Student: The target is DUF1883 domain-containing protein: MSNFIHSREFLSAGDIVIVECDHQCNVRVMDDANFQDYRRGGQHRYYGGFYQRLPARIAIPHDGYWNTTIDLGGGRANIRYNIGYLKNRAA

The starting antibody Fv is: VH: QVQLVESGGGLIQPGGSLRLSCAVSGFTFDNYANTWVRQAPGKGLEWVSVIIFGSVIRYADSVVGRFTISRDNSKNTLYLQMNSLRAEDTAVYYCASVEAENIEGGSRVYWGQGTLVTVSS VL: DIQMTQSPSTLSASVGDRVTITCRASQSIFYGVAWYQQKPGKAPKLLIYDADRLSSGVPSRFSGSGSGTEFTLTISSLQPDDFATYYCQQYVNLLQWTFGQGTKVDIK

Tutor: The structures and effects we discuss are a model's predictions, plausible but unverified by measurement.

Student: Numbering each chain sequentially, VH Arg58 in CDR-H2 grazes target Ala13, Asn88 and Arg89. Does Arg58Ser weaken the interaction?

Tutor: Yes, it is predicted to, so the starting design remains the incumbent. The variant has no reliable pose, and arginine's faint contacts don't readily explain the loss.

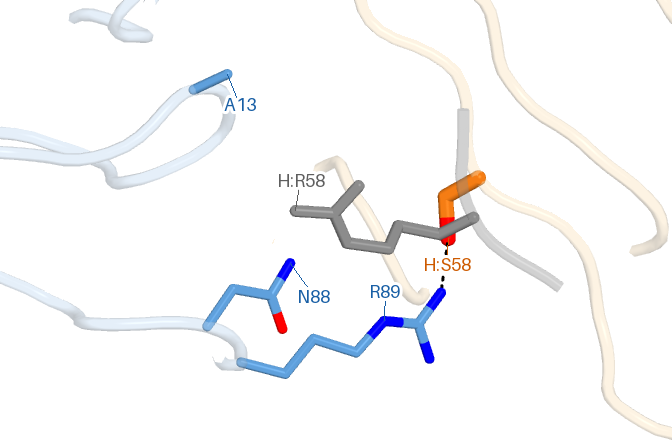
VH Arg58Ser is shown with target Ala13, Asn88 and Arg89, with the old side chain gray, the new one orange and target residues blue. Throughout, dashed lines are the polar contacts of just the one model drawn; some don't hold up in repeat predictions, and the text doesn't count them.

Student: VH Val56, in the same loop, rests against target Ala13. How would you describe the impact of Val56His on binding?

Tutor: Negative, most likely. The model cannot place this variant with confidence. Perhaps the larger, more polar histidine fits poorly where valine meets a small nonpolar side chain.

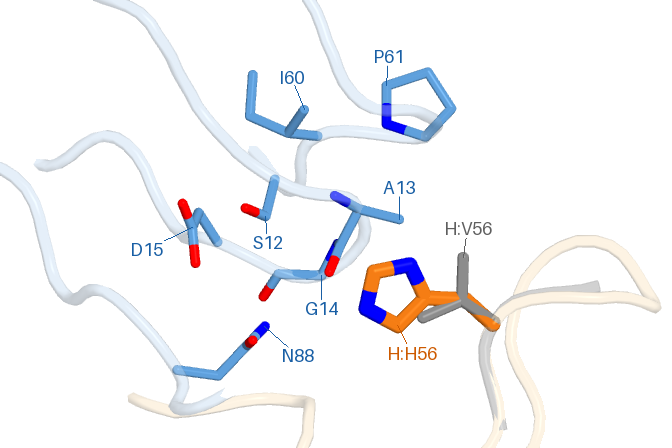
VH Val56His is overlaid on the incumbent's pose, with target Ser12 to Asp15, Ile60, Pro61 and Asn88.

Student: VL Asp52 in CDR-L2 forms a salt bridge with target Arg53. Suppose Asp52Lys were introduced. What would happen to binding?

Tutor: It would probably weaken greatly. No dependable pose emerges, but reversing the charge presumably turns attraction into repulsion, in a spot where the binder's own VL Arg53 already adds positive charge.

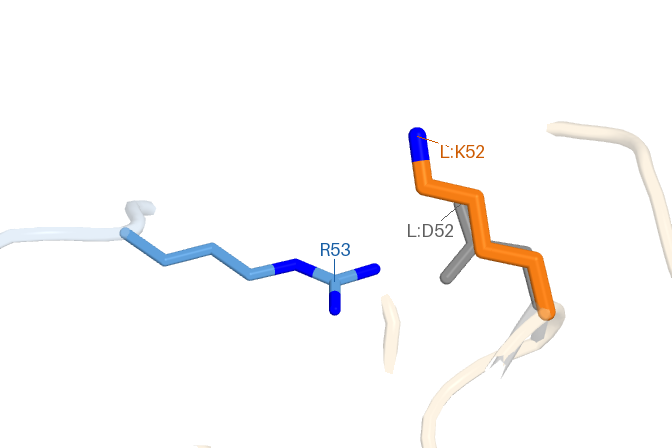
VL Asp52Lys is overlaid on the incumbent's pose beside target Arg53.

Student: VH Glu101 in CDR-H3 hydrogen-bonds to the backbone of target Gly48. I'd welcome your opinion on whether Glu101Gly pushes affinity up or down.

Tutor: Down, by prediction, and the binding geometry becomes uncertain. Glycine removes the side chain and frees the backbone, which may leave the loop too flexible.

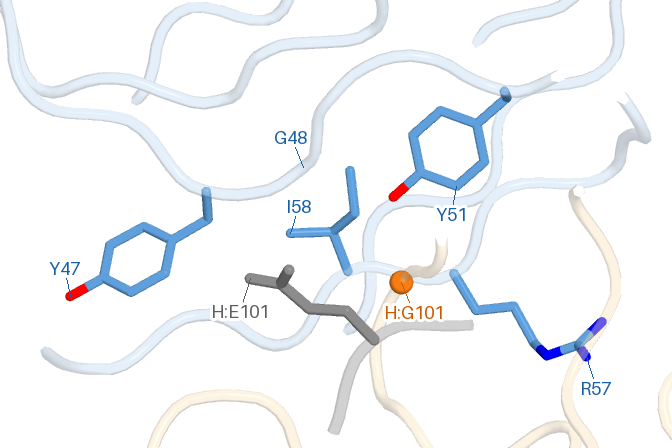
VH Glu101Gly is shown with target Tyr47, Gly48, Tyr51, Arg57 and Ile58.

Student: In CDR-L3, VL Val92 brushes target Ile16, Ile18, Arg57 and Leu86, while VL Trp97 makes no consistent contact. Does Val92Leu/Trp97Leu cost us anything in binding?

Tutor: No, it gains predicted binding and becomes the incumbent. VL Leu92 nestles against target Ile18 and Leu86, VL Leu97 makes no lasting contact, and VL Tyr31 gains a hydrogen bond to the backbone of target Pro55. Leucine's longer reach at 92 may suit that hydrophobic patch, but neither edit can be credited alone.

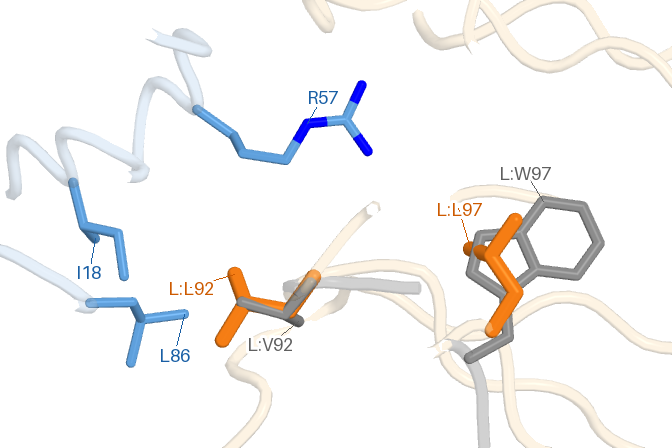
VL Val92Leu/Trp97Leu is shown with target Ile18, Arg57 and Leu86.

Student: VL Gly32 in CDR-L1 has no stable contact with the target. Does Gly32Phe weaken the interaction?

Tutor: No, the modelled interaction tightens greatly, and the edit is carried forward. VL Phe32 lies against target Arg57. The ring plausibly fills empty space, and aromatic faces pair well with arginine's flat, positively charged end.

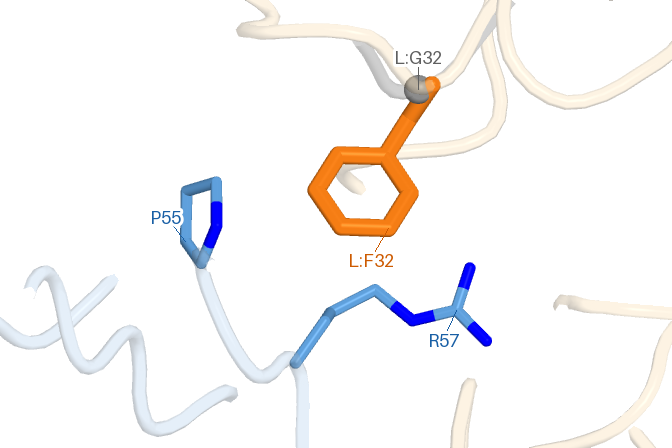
VL Gly32Phe is shown with target Pro55 and Arg57.

Student: In this incumbent, VH Glu101 only skims target Tyr47, Gly48, Arg57 and Ile58. How would you describe the impact of Glu101Ser?

Tutor: Negligible, most likely, so the incumbent stays. Serine skims target Arg57, Ile58 and Ala59. VH Ala100 and Asn102 gain backbone hydrogen bonds, while VH Ile103 loses its packing against target Gly49 and Tyr51. Glutamate seems dispensable here, which fits flexibility being glycine's problem, although the surrounding design has changed.

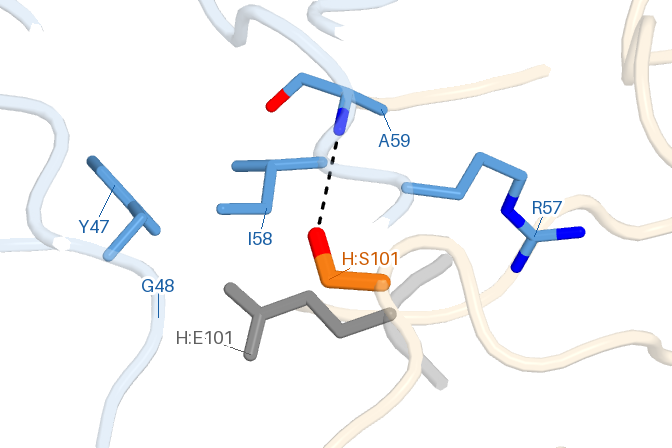
VH Glu101Ser is shown with target Tyr47, Gly48 and Arg57 to Ala59.

Student: VH Arg58 now lightly touches target Asn88, Arg89 and Ala90. Suppose we introduce Arg58His. What happens to binding?

Tutor: Probably little change at all, and arginine is retained. Histidine settles against target Ala90. Given the result with serine, some bulk may matter more here than a positive charge.

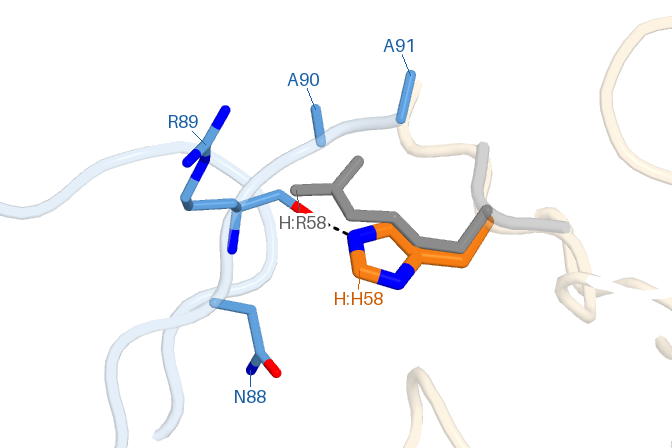
VH Arg58His is shown with target Asn88 to Ala91.

Student: VH Ile52 in CDR-H2 just reaches target Ala59. In your opinion, does Ile52Asn push affinity up or down?

Tutor: Down, the model suggests. Asparagine grazes target Gly14 instead. VH Ala100 gains a backbone hydrogen bond to target Arg57, but VH Phe53 loses its packing against target Ile60. Isoleucine may serve mainly to position that neighbouring ring.

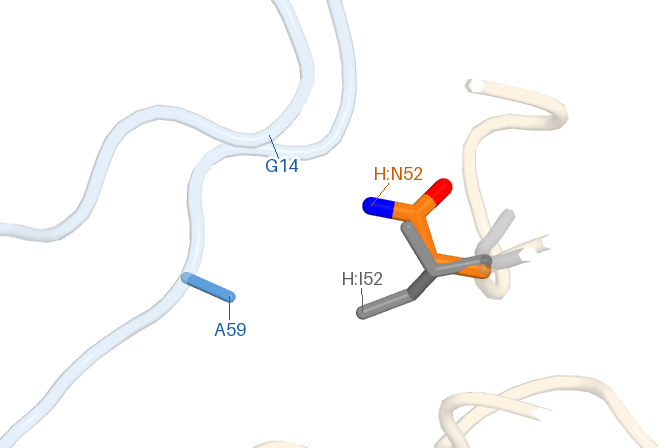
VH Ile52Asn is shown with target Gly14 and Ala59.

Student: VH Asn102 in CDR-H3 hydrogen-bonds to the backbone of target Pro55 and Arg57, and sits against target Ala56 and Arg57. Does Asn102Ser cost us anything?

Tutor: No cost; predicted binding holds, and the incumbent is unchanged. Of those contacts, serine keeps only the bond to the Arg57 backbone, so a small polar side chain may be enough.

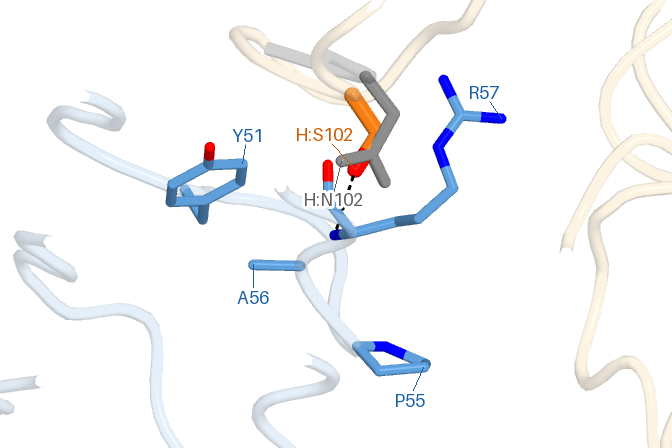
VH Asn102Ser is shown with target Tyr51 and Pro55 to Arg57.

Student: VH Gly106, also in CDR-H3, makes no persistent target contact. Does Gly106Asp weaken the interaction?

Tutor: No, it is expected to tighten, and this variant becomes the incumbent. Aspartate makes no persistent contact either. However, VH Glu101 now packs against target Ile58, and the VH Asn102 backbone hydrogen-bonds to target Tyr51 and Arg57. Packing is lost between VH Asn102 and target Arg57, and between VH Ile103 and target Gly49 and Tyr51. The benefit looks indirect, perhaps from a reshaped or stiffer loop.

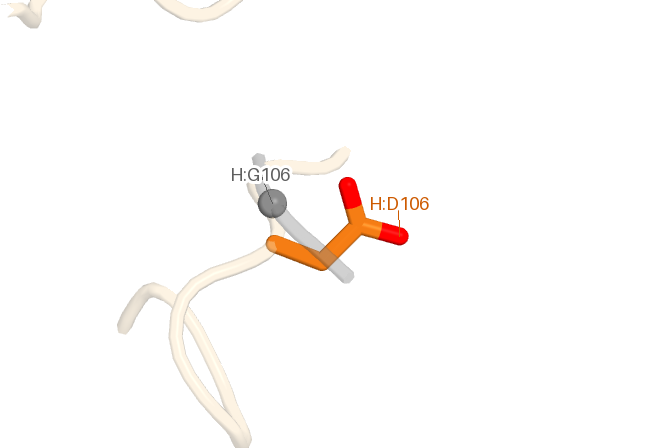
VH Gly106Asp is shown, with no target residue near enough to draw.

Student: VL Phe30 in CDR-L1 lies against target Ile18, Glu20 and Pro55, and VL Leu94 in CDR-L3 against target Ile16 and Arg57. How would you describe the impact of Phe30Val/Leu94Lys?

Tutor: Strongly negative, most likely, with no trustworthy pose to inspect. Valine probably covers less surface than the ring, while lysine would bring positive charge beside a hydrophobic residue and an arginine. Either edit, or both, could be responsible.

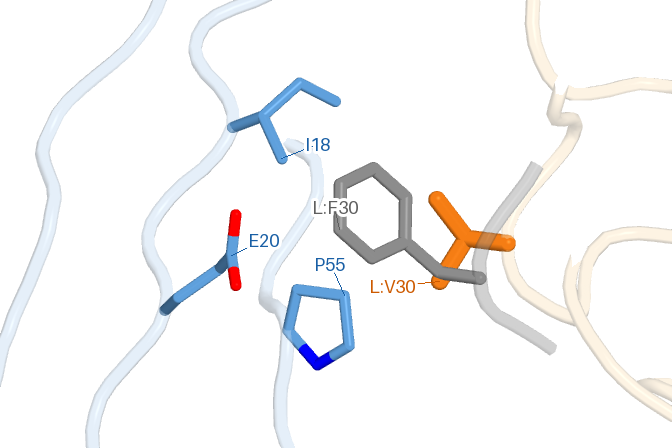
VL Phe30Val is shown with target Ile18, Glu20 and Pro55.

Student: VH Arg58 now rests on target Ala91. VL Tyr31 in CDR-L1 covers target Arg53, Leu54 and Pro55, and hydrogen-bonds to that proline's backbone. Suppose VH Arg58Tyr/VL Tyr31Ile were introduced. What would happen to binding?

Tutor: Probably very little, and neither edit is kept. VH Tyr58 brushes target Asn88, and VL Ile31 retains only the packing against target Pro55. New packing of VH Asn102 against target Arg57, and of VL Arg53 against target Arg53, may compensate. The two edits could also offset each other.

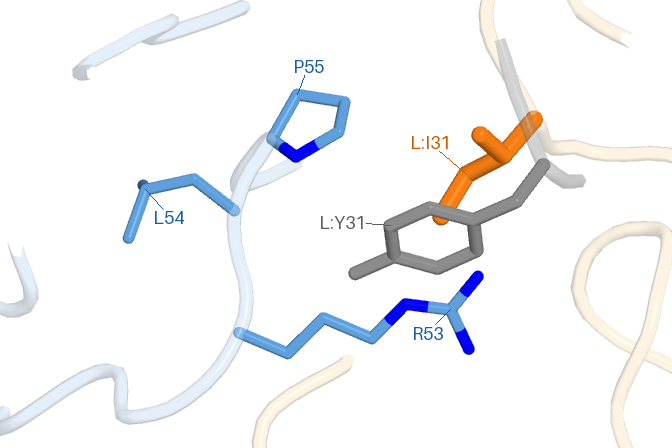
VL Tyr31Ile is shown with target Arg53, Leu54 and Pro55.

Student: VL Asp50 in CDR-L2 hydrogen-bonds through its backbone to target Arg53. I'd welcome your view on whether Asp50Glu moves affinity up or down.

Tutor: Down, as computed. That bond survives, and VH Ala100 and VL Tyr31 gain hydrogen bonds. But VL Phe32 loses its packing against target Pro55, and VH Asn102 its backbone bond to target Tyr51. Since the charge is unchanged, the extra length may be unsettling nearby loops.

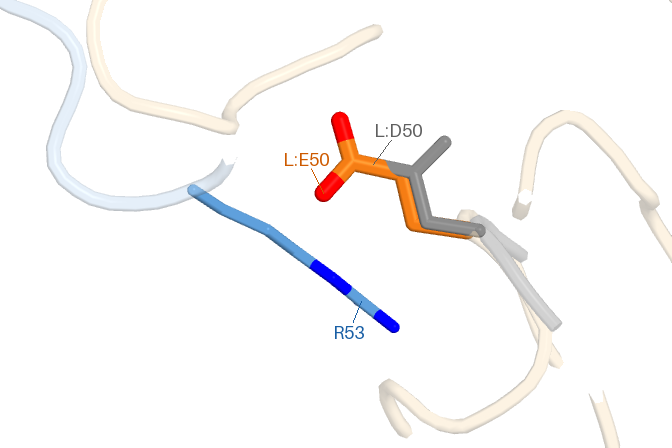
VL Asp50Glu is shown with target Arg53.

Student: VH Glu99 in CDR-H3 uses its backbone to hydrogen-bond to target Arg57. Does Glu99Asp cost us any binding?

Tutor: No cost; binding holds in the model, and glutamate stays. Aspartate keeps that bond and adds a salt bridge to the same arginine, while VH Ile103 and Glu104 gain contacts. VH Asn102, though, loses backbone bonds to target Tyr51 and Arg57, and VH Arg58 its packing against target Ala91. The gains and losses may cancel.

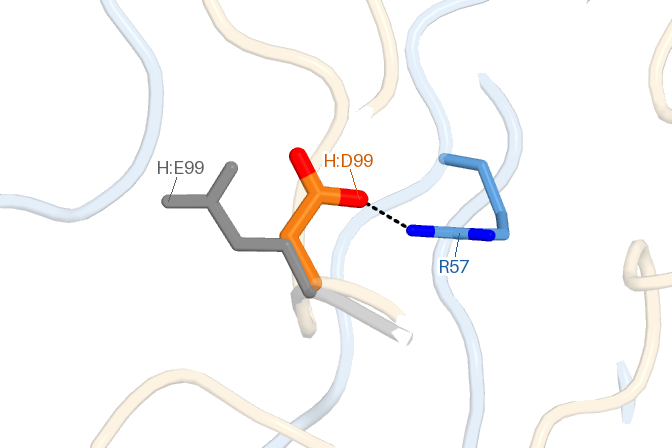
VH Glu99Asp is shown with target Arg57.

Student: Which design comes out best overall?

Tutor: The one carrying VH Gly106Asp and VL Gly32Phe/Val92Leu/Trp97Leu, predicted to bind far better than the start: VH: QVQLVESGGGLIQPGGSLRLSCAVSGFTFDNYANTWVRQAPGKGLEWVSVIIFGSVIRYADSVVGRFTISRDNSKNTLYLQMNSLRAEDTAVYYCASVEAENIEGDSRVYWGQGTLVTVSS VL: DIQMTQSPSTLSASVGDRVTITCRASQSIFYFVAWYQQKPGKAPKLLIYDADRLSSGVPSRFSGSGSGTEFTLTISSLQPDDFATYYCQQYLNLLQLTFGQGTKVDIK

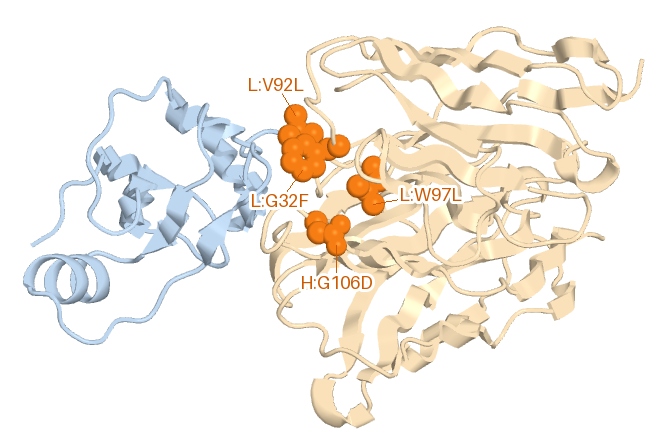
The whole final complex is shown with the target pale blue, the binder pale orange and side chains that differ from the start as orange spheres.

Student: So what does this target want from a binder?

Tutor: The predictions favor aromatic and hydrophobic side chains over target Ile16, Ile18, Pro55 and Arg57. VL Phe32 has the clearest support, while the evidence for VL Phe30, Leu92 and Leu94 comes from paired edits. They also favor a negative charge at VL 52, facing target Arg53, and the shorter aspartate at VL 50.

In VH, they favor a nonpolar CDR-H2 surface, with Phe53 against target Ala59 to Pro61, VH Ile52 beside it, and compact VH Val56 against target Ala13 and Gly14. VH 99 to 102 hydrogen-bond to the target largely through backbone atoms, which may explain their tolerance of smaller polar side chains. VH 58 appears to accept several bulky residues.

The predictions argue against lysine at VL 52, glutamate at VL 50 and the VL Phe30Val/Leu94Lys pair. In VH, they disfavor asparagine at 52, histidine at 56, serine at 58, and glycine at 101 or 106.